# A nanobody against the B12-binding domain of a trimethylamine corrinoid protein

The starting design is a 126-residue nanobody that rests all three of its CDR loops on a mostly helical face of the target, the B12-binding domain of the trimethylamine corrinoid protein from Methanosarcina barkeri.

Target sequence: LGTVAIGTIEGDIHSIGKDIVASMLNIAGFKVVDLGRDVPINTFVEKVKELKPQVVASSALMTTTMVNQIQIEEQLKEAGVRDQVKTMVGGAPVTQDWADKIGADIYGESANDAVAKVKAALNV

Starting nanobody: EVQLVESGGGLVQPGGSLRLSCAASGFDLDYAYGIHWVRRAPGKGEELVARIRALSGFTYYADSVKGRFTISADISKNTAYLQMNSLRVEDTAVYYCARESKYSGSIYSIDSLDHWGQGTLVTVSS

Predicted starting complex, target first:
């Protein structure tokens, strides 16, 4: 159905919610490349260039780390590849308003919601 | 209606300083995906001079202005600024403020700017 690269954002060591989303995406038929936790911002960008995934997703579980999700958006634009991928954000402090402010394409409110929205965004 | 209104241009001697303002209305700066200053010198095309993402404070500068110009934003006044120091004759241009579209793939593309102000003239002359 497509490739999703997913990780927990730099500075954040939580993995349980991201792992649930990754598992559900895999079960739904997506190829999931799990980047782990505390993933450097530039690694998200490098994986977009390397893997050319349809979606790159970041999870943040603290208000202090969710601000790093904007850097993924900025660094993708700096690399000239932002229009080649859909970005997804999630995590406990993350909201639809935050996704809209930073320019993310998809806000995953829950693991089930994330899977549904990825399918919709990719028309599958 | 989205509007960007530039002000602060004028005549200044080489080595002098000016501060340009870009007052935004119809949208909040912290929801903008980038605000650029672009200049058009006589007989030349457009040059991206500086960019700021107001939400994060991240900035970009063209090599021609690095160390001399500083872009900033005041979200409470919904206004972006360009502080221009150590001005040179070659900085003479009409300076425009422009908003980056949501779907811009690059911070370096003028074609991705969806709203422009009217421009403000800066003349650097001895």

Numbering is sequential along each chain and follows no antibody scheme. In the binder's CDR1, Asp30 forms a salt bridge with target Lys101, Tyr31 hydrogen-bonds to target Asp97, and Tyr33 lies against target Ile102 and Gly103. In CDR2, Arg51 and Arg53 both pair with target Glu74, Leu55 and Ser56 touch target Ile70, and Phe58 covers target Gln71 and Glu74. In CDR3, Glu100 pairs with target Lys77, while Ile107 and Tyr108 lean on target Glu78.

All structures and binding changes here come from computational modelling, not measurement. Each mutant is made from, and compared with, the best design so far, called the parent sequence.

## D30S+S104A+S112G

The predicted interaction between the target and this mutant is essentially unaffected. Binder Ser30 gives up the salt bridge to target Lys101, position 104 only grazes target Lys77 and Arg82 as either serine or alanine, and position 112 has no steady contact before or after. Binder Gly105 gains a backbone hydrogen bond with target Arg82, which may offset the lost bridge. The changes are not kept.

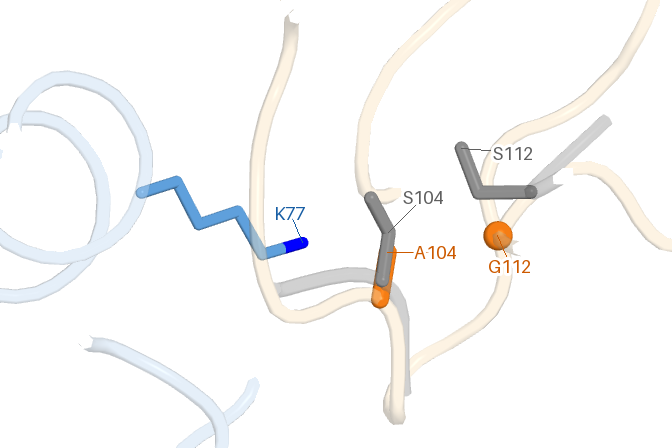
S104A and S112G are shown with target Lys77, with old side chains in gray, new ones in orange and target residues in blue. Here and below, any dashes link polar atoms that lie close in one sampled model; the discussion ignores those that don't recur across predictions.

## S56A+S104A

This mutant's modelled binding far outperforms that of the parent sequence. In CDR2, Ala56 touches target Ile70 as the serine did, and a methyl group plausibly suits that nonpolar neighbour better than a hydroxyl. In CDR3, Ala104 still makes little contact, but the nearby backbone gains hydrogen bonds, from binder Gly105 to target Arg82 and from binder Ile107 to target Lys77.

S104A also appears in the preceding neutral mutant, which points toward S56A, although neither is tested alone. Both enter the parent sequence.

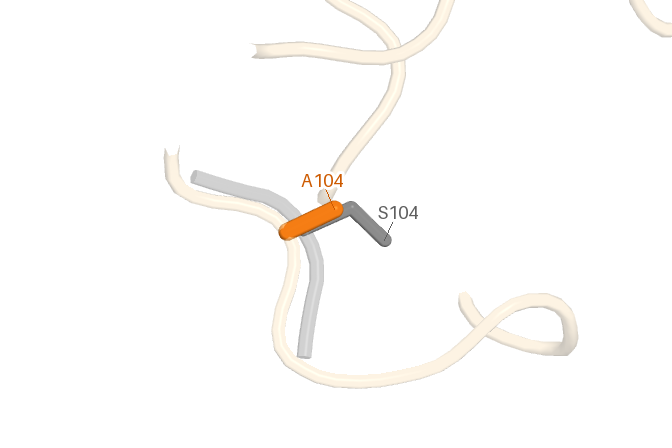
S104A is shown with no target residue close enough to be drawn.

## Y31W+F58K+I107K

This mutant is expected to bind about as the parent sequence does. Binder Trp31 stays against target Asp100 and Lys101 but lacks tyrosine's hydrogen bond to target Asp97. Binder Lys58 touches only target Glu74, and binder Lys107 loses the isoleucine's hold on target Lys77 and Glu78. The nanobody shifts, its Arg51 switching from target Glu74 to Glu78, so the new arrangement may compensate for the losses. The parent sequence stays.

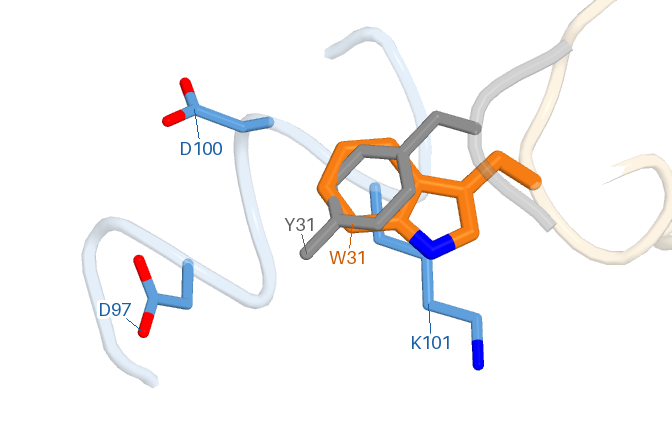
Y31W is shown with target Asp97, Asp100 and Lys101.

## F58S

The computed effect of F58S on binding is neutral. The CDR2 phenylalanine spans target Ile70, Gln71 and Glu74, whereas serine reaches only Glu74 and hydrogen-bonds to it. The backbone of binder Ala56 also gains a hydrogen bond to target Gln71. Polar contacts appear to replace the ring's packing at about equal value, and the change is set aside.

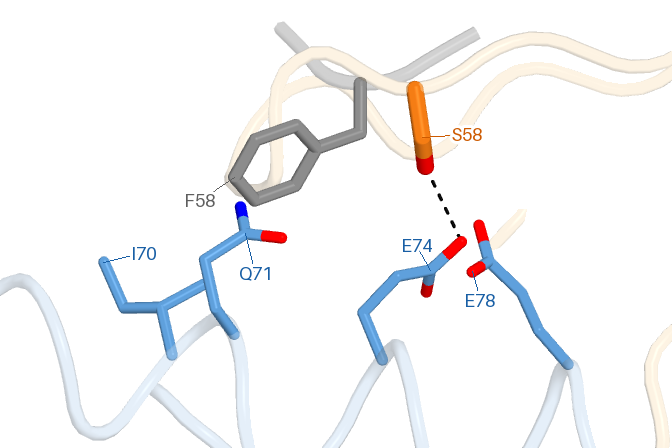
F58S is shown with target Ile70, Gln71, Glu74 and Glu78.

## Y31R

The modelled interaction between the target and the Y31R mutant is about unchanged. Arginine turns the CDR1 hydrogen bond with target Asp97 into a salt bridge, but also brings positive charge close to target Lys101, so attraction and repulsion may cancel. Binder Ile107 loses its backbone bond to target Lys77 and its contact with target Glu78, with no evident net cost. The parent sequence retains Tyr31.

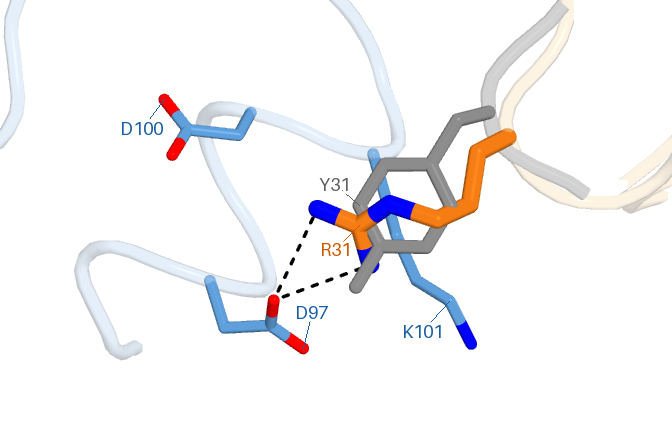
Y31R is shown with target Asp97, Asp100 and Lys101.

## R53S+L55I

This mutant's predicted binding parallels that of the parent sequence. Binder Arg53 pairs with target Glu74, lies along target Ile70 and Ile102, and hydrogen-bonds to the target backbone at Lys101 and Ile102. Serine offers just a hydrogen bond to Glu74. Binder Ile55 meets target Ile70 and Lys101 as leucine does.

The arginine seems to contribute less than its contacts suggest, perhaps because confining a long, charged side chain has a cost. Neither change is adopted.

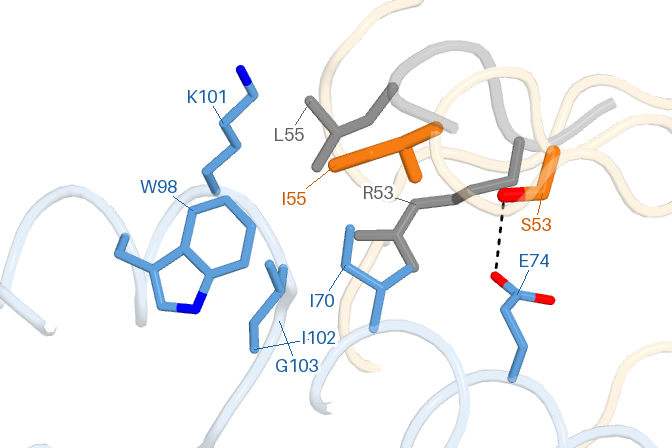
R53S and L55I are shown with target Ile70, Glu74, Trp98, Lys101, Ile102 and Gly103.

## S106D+I107A

This mutant is expected to bind less avidly than the parent sequence. In CDR3, Asp106 only brushes target Lys77 and forms no salt bridge despite the opposite charge. Binder Ala107 still touches that lysine but loses the backbone bond to it and the packing against target Glu78. A smaller side chain may seat the loop less well, though the aspartate could also be responsible. Both changes are dropped.

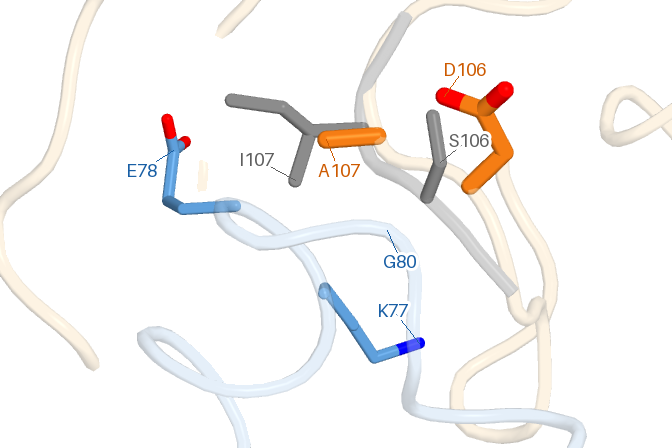
I107A and S106D are shown with target Lys77, Glu78 and Gly80.

## Y33H+G105F

The predicted effect on binding, judged against the parent sequence, is a large reduction. In the parent, binder Tyr33 rests on target Gly103, and binder Gly105 shares a backbone hydrogen bond with target Arg82. The mutant cannot be placed reliably on the target, so there are no new contacts to interpret. Phenylalanine might obstruct the close approach that glycine allows, but the histidine cannot be ruled out. The parent sequence stands.

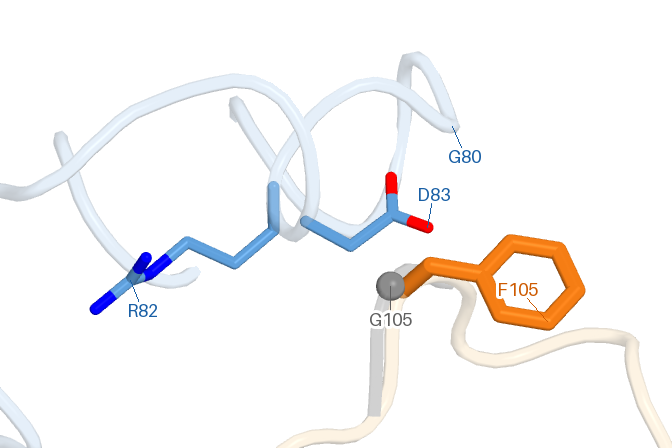
G105F is shown with target Gly80, Arg82 and Asp83.

## R51Y+Y108R

The computed interaction between the target and this mutant suffers. In CDR2, Tyr51 loses the salt bridge to target Glu74 and finds no lasting partner. In CDR3, Arg108 replaces tyrosine's packing against target Glu78 with a salt bridge. The nanobody moves, and its Arg53 also pairs with Glu78 while lifting off target Ile70. The new charge pairs apparently fail to repay what is lost, and neither change goes forward.

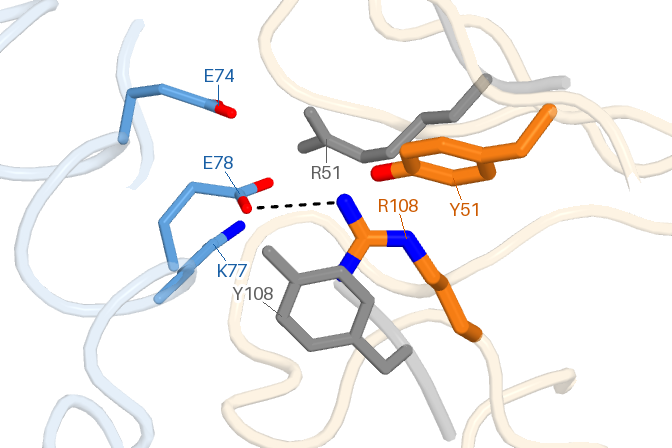
Y108R and R51Y are shown with target Glu74, Lys77 and Glu78.

## R53N+F58S+Y103L

This mutant's predicted binding outperforms that of the parent sequence. Binder Asn53 and Ser58 each touch and hydrogen-bond to target Glu74, replacing two bulky side chains. Between them, binder Leu55 gains contact with target Ile102, and the binder backbone at Ala56 bonds to target Gln71. In CDR3, Leu103 only skims target Asp83, as the tyrosine does.

Compact polar residues may let CDR2 fit better around Glu74. However, F58S alone is neutral and the other changes are not isolated, so the credit belongs to the set. All three join the parent sequence.

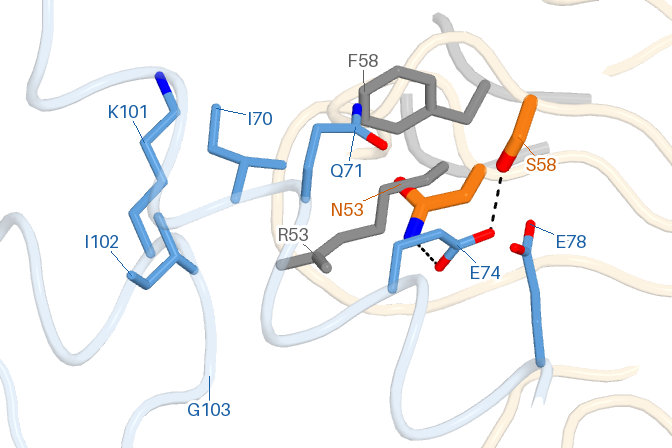
R53N and F58S are shown with target Ile70, Gln71, Glu74, Glu78, Lys101, Ile102 and Gly103.

## A32G

The A32G mutant is expected to bind slightly more avidly than the parent sequence. In CDR1, alanine makes a backbone hydrogen bond with target Lys101 and touches target Ile102, while glycine hardly reaches the lysine. Binder Tyr31 recovers its bond to target Asp97 and binder Ala56 returns to target Ile70, but binder Asp30 loses its salt bridge. These exchanges do not clearly explain the small gain, though glycine's flexibility may help its neighbours settle. A32G is carried forward.

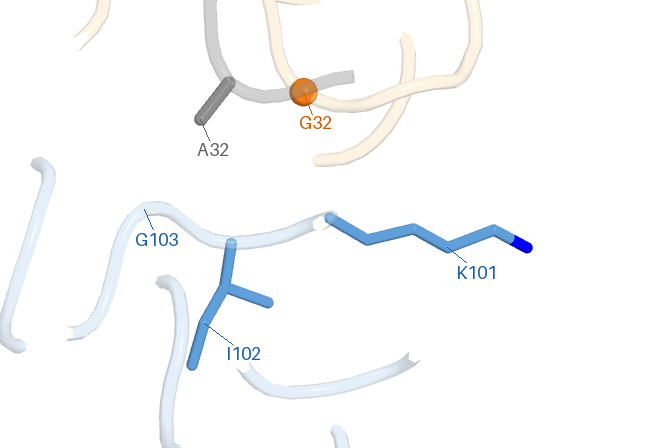
A32G is shown with target Lys101, Ile102 and Gly103.

## N53W+L55V

The modelled effect of this pair is a large reduction in binding. Binder Trp53 spreads over target Ile70, Glu74 and Ile102 without asparagine's hydrogen bond to the glutamate. Binder Val55 keeps leucine's contacts and adds target Ile102, while binder Ala56 loses its contacts with target Ile70, Gln71 and Glu74.

Arginine, serine and asparagine at position 53 all give Glu74 a polar partner. The rigid indole may instead cover that charge and displace the loop, although a contribution from valine is possible. Both changes are discarded.

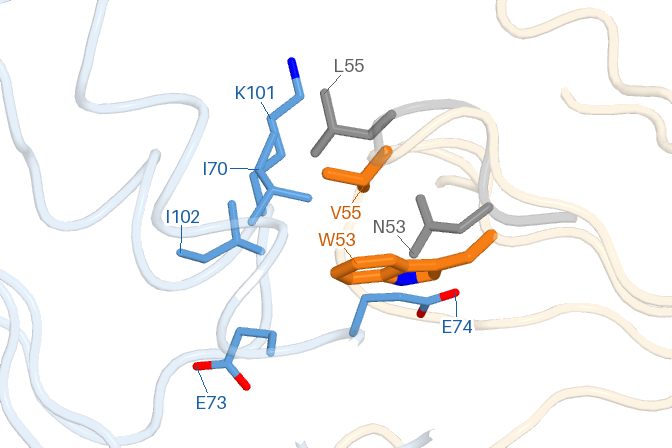
L55V and N53W are shown with target Ile70, Glu73, Glu74, Lys101 and Ile102.

## Y31R+G105N+S106K

The predicted interaction between the target and this mutant suffers greatly. Binder Arg31 again pairs with target Asp97 while sitting near target Lys101. Binder Asn105 touches target Asp83 but loses glycine's backbone bond to target Arg82, and binder Lys106 only grazes target Lys77. Farther away, binder Asn53 lets go of target Glu74.

Y31R alone is neutral in an earlier parent sequence, so suspicion falls on the CDR3 changes. Both mutants that replace Gly105 fare far worse, though neither isolates it. None of these changes is kept.

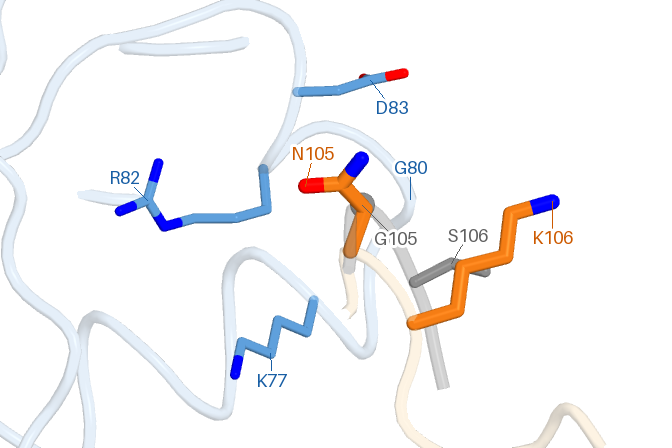
G105N and S106K are shown with target Lys77, Gly80, Arg82 and Asp83.

## I107W

In computed binding, the I107W mutant underperforms the parent sequence. The tryptophan in CDR3 touches target Lys77 but loses isoleucine's backbone bond to it and its packing against target Glu78. Binder Tyr108 also loses a hydrogen bond to the Glu78 backbone.

The large ring may fit this stretch poorly. Lost contacts at position 107 cannot be the whole explanation, since the neutral Y31R and I107K-containing mutants lose them too. Ile107 stays.

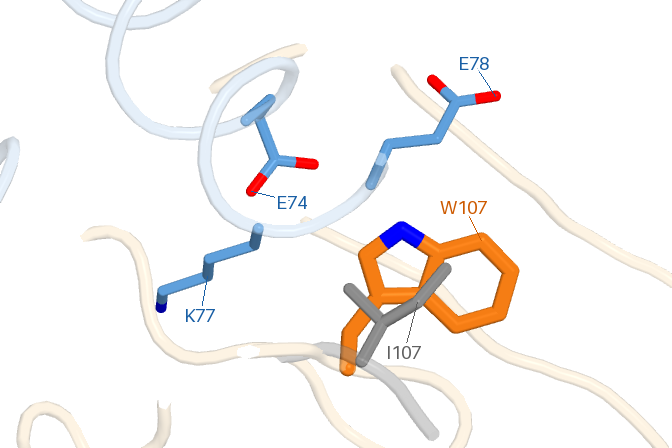
I107W is shown with target Glu74, Lys77 and Glu78.

## The resulting design

The best design carries A32G+R53N+S56A+F58S+Y103L+S104A. It is predicted to bind far better than the starting nanobody, and its interface is modelled with confidence.

Final sequence: EVQLVESGGGLVQPGGSLRLSCAASGFDLDYGYGIHWVRRAPGKGEELVARINALAGSTYYADSVKGRFTISADISKNTAYLQMNSLRVEDTAVYYCARESKLAGSIYSIDSLDHWGQGTLVTVSS

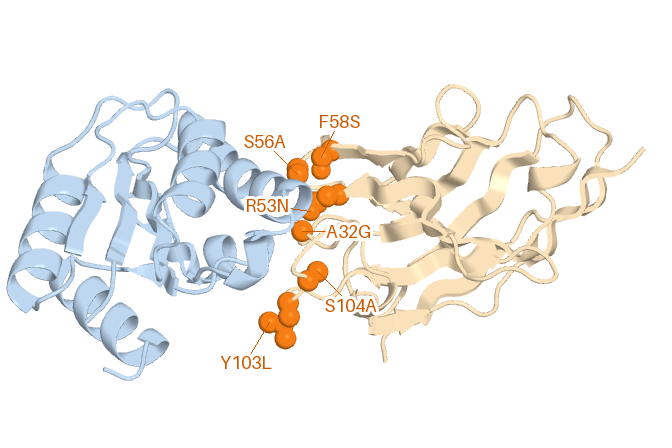
The whole final complex is shown with the target in pale blue, the binder in pale orange and the side chains that differ from the start as orange spheres.

## What this target wants from a binder

The predictions favor polar partners around target Glu74: a positive charge at binder position 51 and compact hydrogen-bond donors such as Asn53 and Ser58. Beside them, they favor nonpolar side chains against target Ile70, supplied by binder Leu55 and the small Ala56.

In CDR3, the favored designs bond backbone to backbone, binder Gly105 with target Arg82 and binder Ile107 with target Lys77. The acidic binder Glu100 pairs with that lysine, and the aromatic binder Tyr108 rests on target Glu78. CDR1 appears more tolerant. Position 31 accepts tyrosine or arginine opposite target Asp97, and glycine is slightly preferred to alanine at position 32.

The predictions argue against tryptophan at binder position 107. With less certainty, because the changes come in combinations, they also discourage replacing Gly105 or Arg51, shrinking Ile107 to alanine, and placing tryptophan at position 53. Extra bulk or a new salt bridge does not by itself improve predicted binding here, and the gains all come with smaller side chains.